The target was a peptidase M13 C-terminal domain-containing protein from Vertebrata.

Target sequence: GRKYDKHGNLHQWWSNTSIARFSEKSQCMIEQYNNYYWKEAQLPLKGKRTLGENIADSGGVREAFRAYRKWIKDSRGGQEEPLLPGLNLTHNQLFFISYAHVRCQAHRPGEARQMVLVGAHSPPEFRVLGSMSNFPEFARAFQCAEGTTMNRGQAGVPRLV

Starting minibinder sequence: NATEIFIRILRKIIESSKPDSSAIQLLKRGLKELEEVKGDEEEAEKRRKEVLKILKYEVFFGN

Co-folded model of the target and the binder:
């Protein structure tokens, strides 16, 4: 946020470093989504067109994860490991798989090409891949090496938004 | 179509994750089952829900 003080001077409560980091991460996110290719449309995405919604998707997965962790804390004592011997997924891993599944069931009728060319949102596949690949808790849950498809590292914007 | 998208997402998660973990082996089995019904969206939807139900059951009600 920025405000003018009573003398008309710009009163910036965001540091210049924070503004620069947000701009860098926004540009990285644009490039990230530009490099996604959607098979159904036979087109790469237009990351600048969808940037605002892609940022919102990153915040959305973070808030959903926070709510899920609160539910576990209130209901199951906050355990991070499998609850019983033989279980193959942690709670966090299950959260992310379920999150992906729910988004794939979202109904998006219409033409795939038009979604890419004029849509405000990324196609469902990349709403999931993009948001999770920029979320450090996802990479932690699956132990993804930095720089892989699902752990973009410094491209994360959610810290500032 | 939704099943194909989910298959591609699972594949990316598996490829980026630490190999040979119990979690990744479970995801690979689910992926294999979904690949078998790819192209039959009605059956694939049933199978996706069954796979996810089993995953949730293992976490909450399994051993």
């Amino acid at each position: 946020g920025r405000k003018y003080d009573k003398h008309g001077n710009l009163h910036q409560w965001w540091s210049n470093t924070s503004i620069a980091r947000f701009s860098e991460k926004s540009q990285c996110m644009i490039e990230q989504y530009n490099n996604y290719y959607w098979k159904e449309a036979q087109l790469p995405l237009k990351g600048k067109r969808t940037l605002g919604e892609n940022i919102a998707d990153s915040g959305g997965v973070r808030e959903a994860f926070r709510a899920y962790r609160k539910w576990i804390k209130d209901s199951r004592g906050g355990q991070e490991e499998p609850l019983l011997p033989g279980l193959n997924l942690t709670h966090n891993q299950l959260f992310f798989i379920s999150y992906a599944h729910v988004r794939c069931q979202a109904h998006r009728p219409g033409e795939a090409r038009q979604m890419v060319l004029v849509g405000a949102h990324s196609p469902p596949e990349f709403r999931v891949l993009g948001s999770m690949s920029n979320f450090p808790e996802f990479a932690r849950a699956f132990q993804c090496a930095e720089g892989t498809t699902m752990n973009r590292g410094q491209a994360g914007v959610p810290r500032l938004v | 179509n939704a099943t194909e998208i989910f298959i591609r997402i699972l594949r990316k998660i598996i490829e980026s994750s630490k190999p040979d973990s119990s979690a990744i082996q479970l995801l690979k089995r689910g992926l294999k089952e979904l690949e078998e019904v790819k192209g039959d969206e009605e059956e694939a939807e049933k199978r996706r829900k069954e796979v996810l139900k089993i995953l949730k059951y293992e976490v909450f009600f399994g051993n």

All structures were modelled, and every statement about binding is a prediction drawn from those models rather than a measurement.

Round 1 applied F6L+I13L to the starting binder, the initial baseline. In its first helix, Phe6 had rested against target Ala100, His101 and Cys104, and Ile13 against target Phe138 and Phe142. Scoring placed the variant's predicted binding far below the baseline. No reliable binding arrangement emerged, and the pair was discarded. Both swaps preserved hydrophobicity, suggesting that shape mattered at one or both sites.

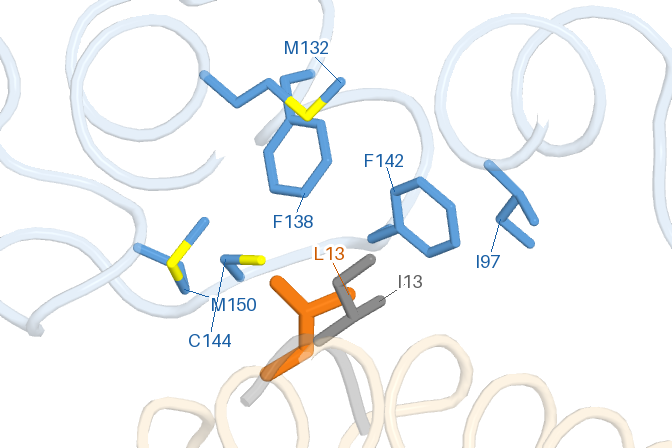
I13L near target Phe138 and Phe142, with the old side chain in gray, the new one in orange and target residues in blue. Dashes in these pictures mark polar contacts in a single prediction; only those that persist from model to model count as bonds in the text.

Round 2 tested K18P in a binder loop, where Lys18 had contacted target Gln143 and formed a backbone-to-backbone hydrogen bond with target Phe142. The model predicted an interface of about equal strength, leaving the baseline unchanged. Proline, which has no amide hydrogen, kept the Gln143 contact but lost the bond. Binder Ser17 switched from packing against Phe142 to bonding with its backbone, probably compensating.

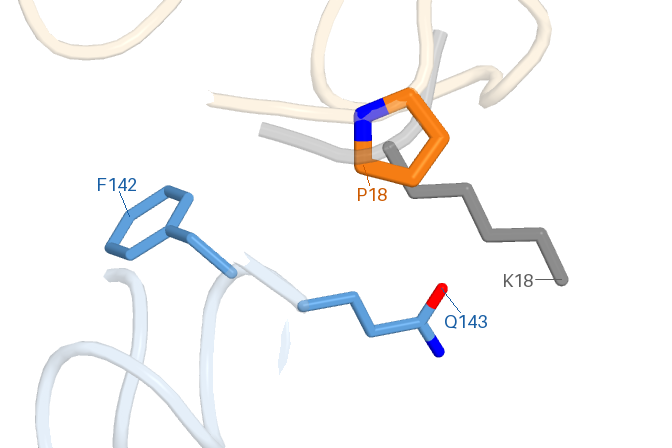
K18P beside target Phe142 and Gln143.

Round 3 combined R48Y+N63L. Arg48, in the binder's third helix, had packed against and hydrogen-bonded to target His101, while terminal Asn63 had only grazed target Leu87. Against the target, the variant was predicted to perform worse than the baseline, and it was dropped. Tyr48 lay against His101 and target Ile97 without the hydrogen bond, and Leu63 brushed target Val102. The lost bond was a plausible cause, though neither swap was tested alone.

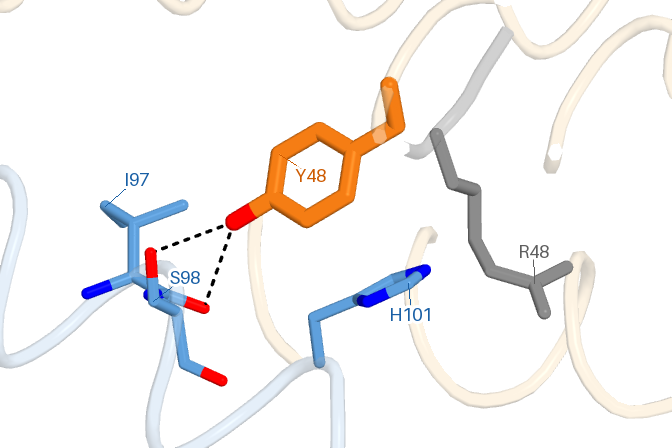
R48Y near target Ile97, Ser98 and His101, with the old binder laid onto the new pose.

Round 4 introduced L10Y in the first helix, where Leu10 had made slight contact with target Ile97. Scoring put its predicted binding below the baseline, which stood. Tyr10 gained a hydrogen bond to target His101, but contacts shifted around target Phe142, and binder Leu55 left target Leu89. The larger, more polar ring may have disturbed the seating of the helices more than the bond could repay.

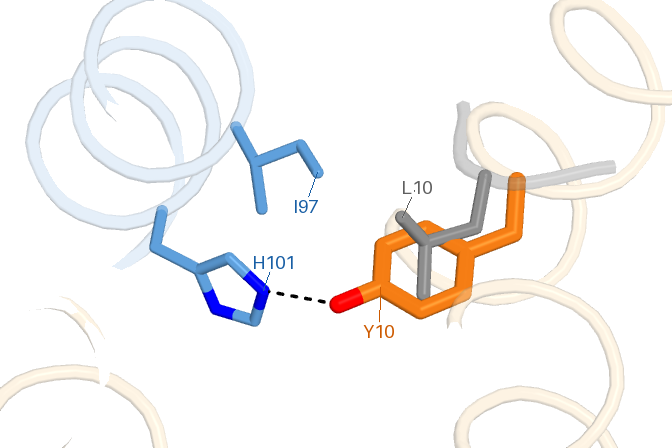
L10Y with target Ile97 and His101.

Round 5 paired A2L+L27K. Ala2, at the start of the first helix, had skimmed target Cys104, and Leu27, in the second, had leaned on target Ile97. The model predicted a much weaker interface, and the pair was rejected. The binder shifted on the target, with Leu2 meeting Cys104 and target Gln105 while Lys27 held no stable contact. Putting a charge in place of a hydrophobic partner for Ile97 was the likelier, though unproven, cause.

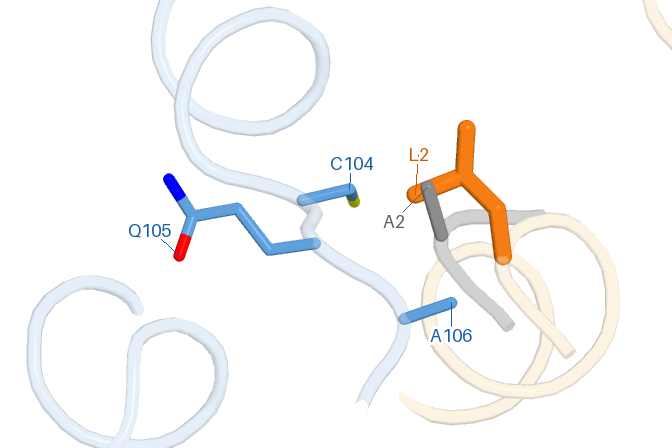
A2L beside target Cys104, Gln105 and Ala106.

Round 6 made E4V+I9Q in the first helix. Glu4 had formed a salt bridge with target Lys39, and Ile9 had nestled among target Glu125, Val128 and Leu129. The variant was expected to perform far worse than the baseline and was set aside. The model could not place it on the target with confidence. Valine could not sustain a salt bridge, and glutamine brought a polar amide to a largely hydrophobic patch, so either swap could have been responsible.

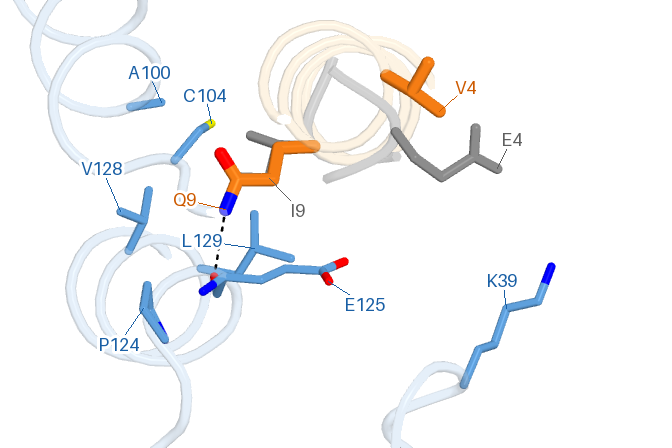
I9Q and E4V with target Lys39, Glu125, Val128 and Leu129.

Round 7 tried R29P+K49A. Arg29, in the second helix, had lightly touched target Asn88, as Lys49, in the third, had touched target Gln105. Predicted binding fell below the baseline, which was retained. Neither new residue made a lasting target contact. Binder Phe6 moved from target Ala100 toward Ile97, and binder Ser17 and Lys18 lost their contacts with target Phe142. Proline may have distorted the helix, although K49A could also have contributed.

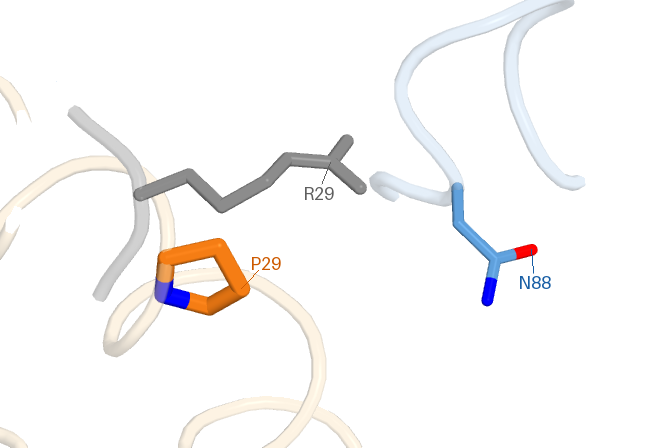
R29P near target Asn88.

Round 8 tested F6Q+I13V, replacing the binder ring that lay on target Ala100, His101 and Cys104 and the isoleucine that met target Phe138 and Phe142. The model predicted a greatly weakened interface, so neither swap was kept. No trustworthy complex was obtained. Glutamine removed aromatic surface and valine shortened the side chain, and either could have left a hydrophobic site poorly filled.

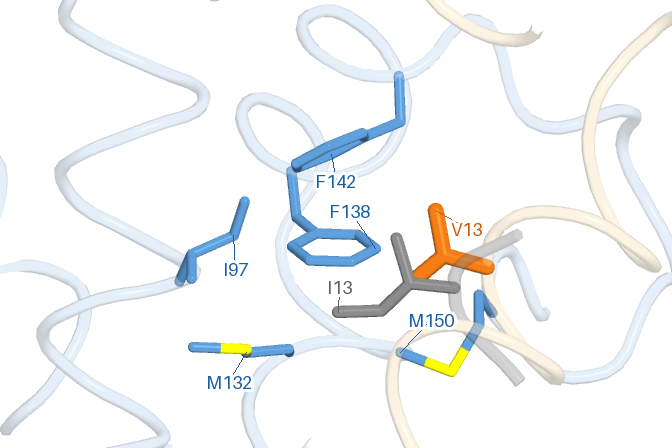
I13V near target Met132, Phe138 and Phe142.

Round 9 examined E58N in the binder's C-terminal loop, where Glu58 had no persistent target contact. The variant was predicted to perform better than the baseline and replaced it. Asn58 only brushed target Asn88, while binder Ser16 and Leu26 lost their packing with target Cys144 and Leu89, respectively. These contacts did not explain the gain. A shorter, neutral side chain may have suited the nearby target loop better than a carboxylate.

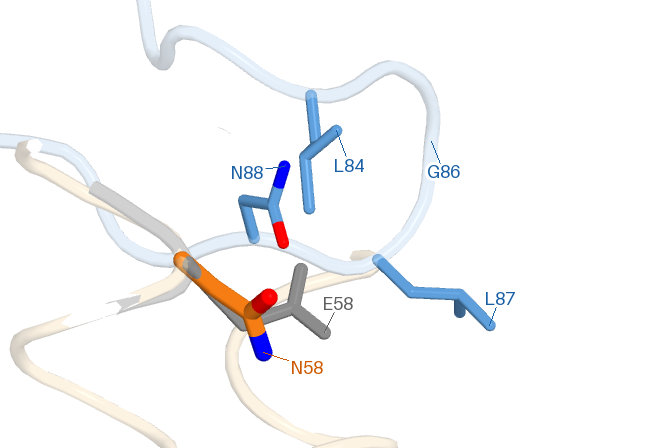
E58N beside target Leu84, Gly86, Leu87 and Asn88.

Round 10 added S17G+F61Y, both in binder loops. Ser17 had sat against target Phe142, and Phe61 had just reached target Leu83. Scoring placed predicted binding level with the baseline, and the swaps were not adopted. Gly17 made only faint contact with target Phe142, Gln143 and Cys144, and Tyr61 with target Glu81. Binder Ser16 and Leu26 recovered the packing lost in round 9, perhaps offsetting the missing serine side chain.

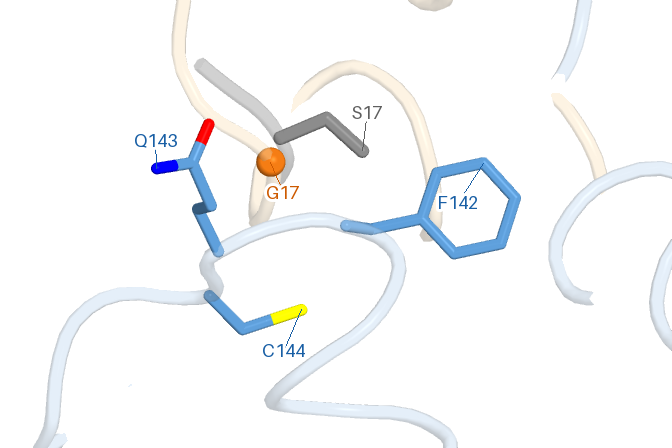
S17G with target Phe142, Gln143 and Cys144.

Round 11 brought together K18P+R29Y. Lys18 had contacted target Gln143 and bonded to the backbone of target Phe142, while Arg29 had grazed target Leu87. The model predicted a stronger interface, and both swaps joined E58N in the baseline. Pro18 kept the Gln143 contact and binder Ser17 again took over the bonding to Phe142. Tyr29 had no consistent partner, but binder Ser22 gained a hydrogen bond to the backbone of target Asn88, and Ser16 packed against target Cys144. Because K18P alone had been neutral on the starting binder, the gain may have come indirectly from Tyr29 or from the combination.

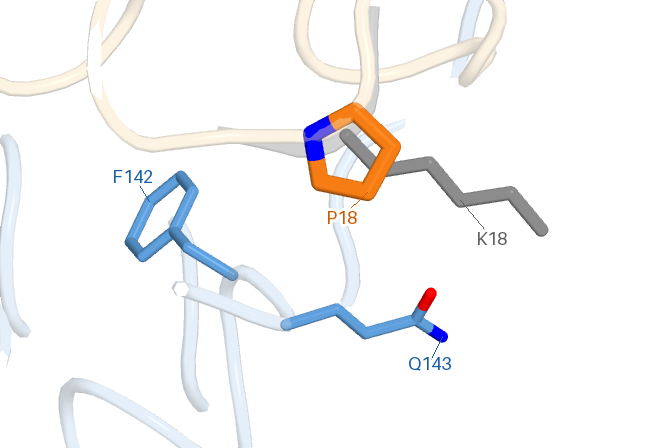
K18P next to target Phe142 and Gln143.

Round 12 tested G62N near the binder's C-terminus, where Gly62 had no regular contact with the target. Predicted performance was on par with the baseline, which stayed in place. Asn62 likewise found no partner, although binder Ala2 gained contact with target Cys104 and Ser22 bonded to the backbone of target Gly86. Position 62 probably contributed little directly.

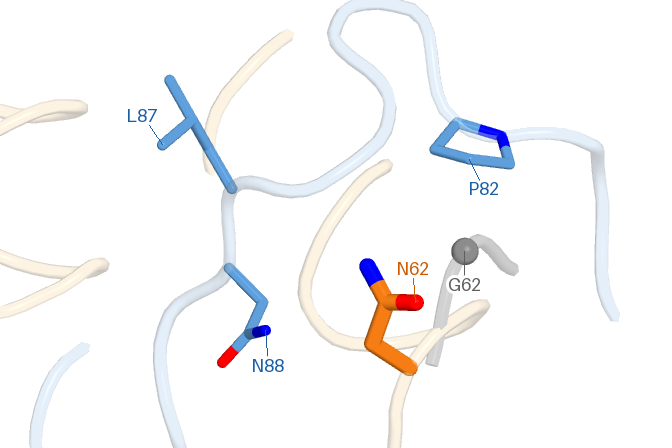
G62N near target Pro82, Leu87 and Asn88, with the old binder laid onto the new pose.

Round 13 applied F6I+I13M. Phe6 had covered target Ala100, His101 and Cys104, and Ile13 had abutted target Phe138 and Phe142. Scoring placed predicted binding far below the baseline, and the pair was discarded. The model again found no dependable way to dock the binder. Together with rounds 1 and 8, this suggested a need for the ring at 6, the particular shape of isoleucine at 13, or both, since the two were never varied separately.

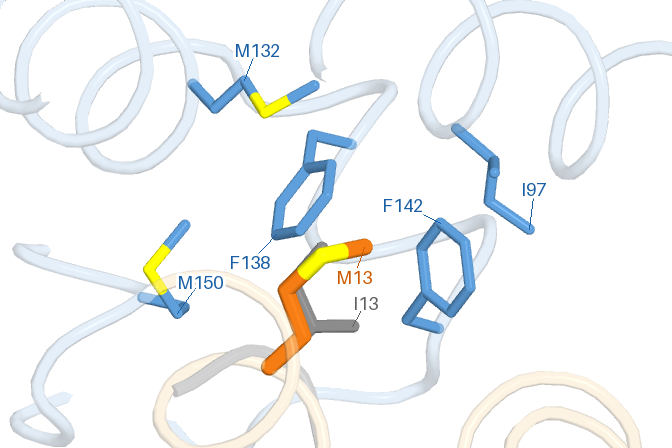
I13M near target Met132, Phe138 and Phe142.

Round 14 combined A2I+L52V. Ala2 had contacted target Gln105, and Leu52, in the third helix, had rested on target His101. The model predicted essentially unchanged strength, so the baseline stood. Ile2 reached target Cys104 as well as Gln105, Val52 still met His101, and binder Ile5 picked up target His107. The apparent tolerance of a larger hydrophobic residue at position 2 further implicated L27K in round 5.

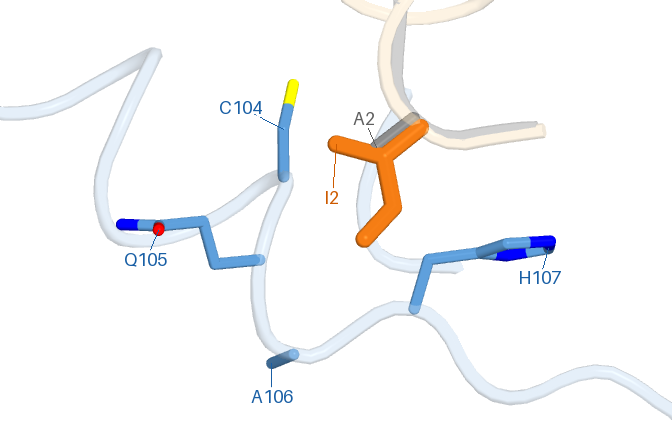
A2I beside target Cys104, Gln105 and His107.

Round 15 paired P18L+L26Y. Pro18 had touched target Gln143, and Leu26, in the second helix, had lain against target Leu87 and Leu89. The variant was predicted to perform far worse than the baseline and was rejected. Leu18 made backbone bonds to target Phe142 and Gln143, and Tyr26 added contact with target Asn88, but the binder shifted. Its Ser17 and Ser22 lost hydrogen bonds and its Leu55 left Leu89. As position 18 had accommodated both lysine and proline, crowding by Tyr26 seemed the more likely cause.

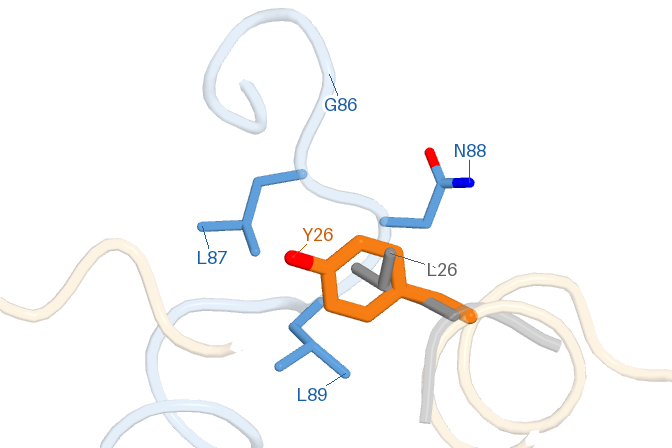
L26Y with target Leu87, Asn88 and Leu89.

Round 16 made L55F+K56E in the third helix, where Leu55 had contacted target Leu89 and Lys56 had contacted target Leu94. Predicted binding scored level with the baseline, and neither swap was carried forward. Phe55 spanned Leu89 and target Ile97, while Glu56 stayed against Leu94. The tolerated charge reversal suggested that position 56 contributed mainly through the aliphatic part of its side chain.

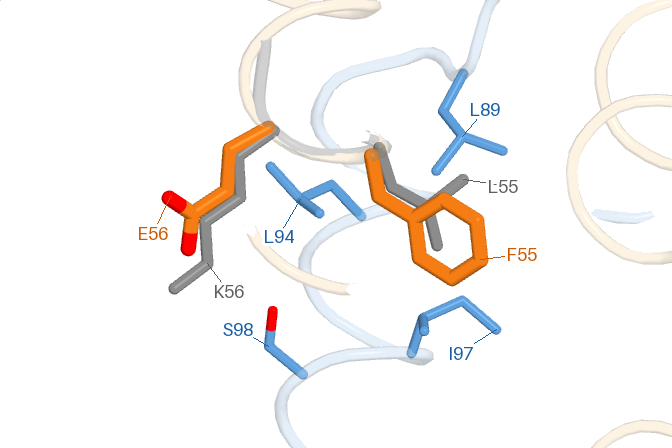
L55F and K56E with target Leu89, Leu94 and Ile97.

Round 17 tried I5M+L52F. Ile5, in the first helix, had packed between target Cys104 and Glu125, and Leu52 against target His101. The model predicted a strengthened interface, and the variant became the baseline. Met5 kept those neighbours and extended to target Pro124, while Phe52 spread across target Ile97, Ser98 and His101. Binder Ile9 replaced Phe6 against target Ala100, and Leu55 drew back from target Leu89. The longer chain and broader ring probably filled available space, though their contributions could not be separated.

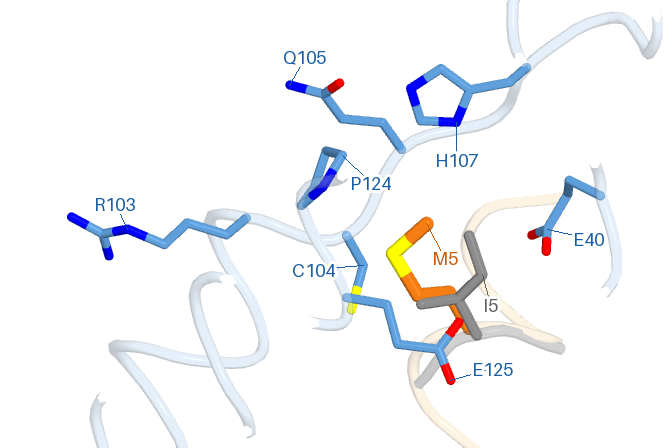
I5M among target Cys104, Pro124 and Glu125.

Round 18 tested A2S+L55F. Ala2 had adjoined target Cys104 and Gln105, and Leu55 had been in loose contact with target Leu89, Leu94 and Ile97. The variant was expected to perform on par with the baseline and was not adopted. Ser2 preserved the alanine's contacts, and Phe55 settled against Leu89 and Ile97, but binder Lys56 lost Leu94. As in round 16, the ring at 55 brought no evident net benefit.

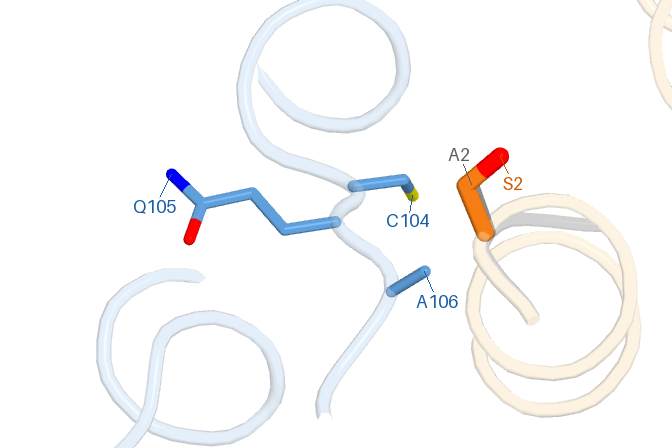
A2S beside target Cys104, Gln105 and Ala106.

The best design overall came from round 17 and carried I5M+K18P+R29Y+L52F+E58N. It was predicted to bind far better than the starting binder, with a confidently modelled interface.

Final sequence: NATEMFIRILRKIIESSPPDSSAIQLLKYGLKELEEVKGDEEEAEKRRKEVFKILKYNVFFGN

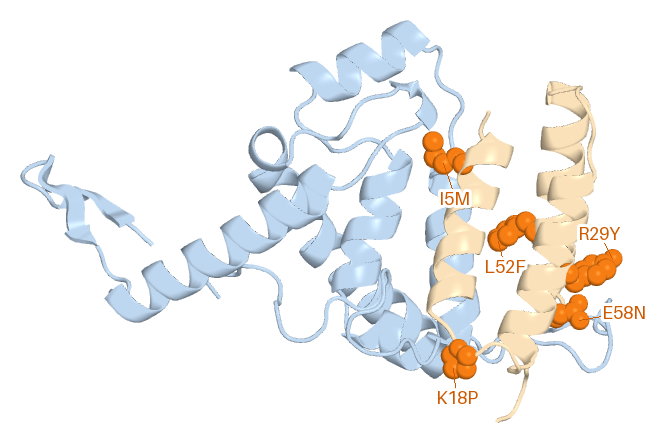
The whole final complex, with the target in pale blue, the binder in pale orange and side chains that differ from the start as orange spheres.

The predictions favored an interface carried by well-fitted hydrophobic side chains on the binder's first helix: Phe6 against target Ile97, His101 and Cys104, Ile9 against target Val128 and Leu129, and Ile13 against target Phe138 and Phe142. They also favored leucines at binder positions 26 and 27, facing target Leu89 and Ile97, and the pairing of a long, flexible Met5 with an aromatic Phe52.

Polar contacts bordered this core. Binder Arg48 hydrogen-bonded to target His101, and Arg8, which was never varied, formed salt bridges with target Glu40 and Glu125. A neutral amide was preferred to glutamate at binder position 58. In the final model, unlike that of round 9, Asn58 hydrogen-bonded to the backbone of target Leu83, Leu84 and Leu87, and binder Tyr29 reached Leu84.

Binder positions 2, 17, 55, 56, 61 and 62 appeared tolerant of the swaps tried. The predictions argued against tyrosine at 10 and against changing Phe6 and Ile13 together, even conservatively. On the less certain evidence of paired swaps, they also disfavored polar or charged residues at 9 and 27, tyrosine at 26 or 48, and proline at 29.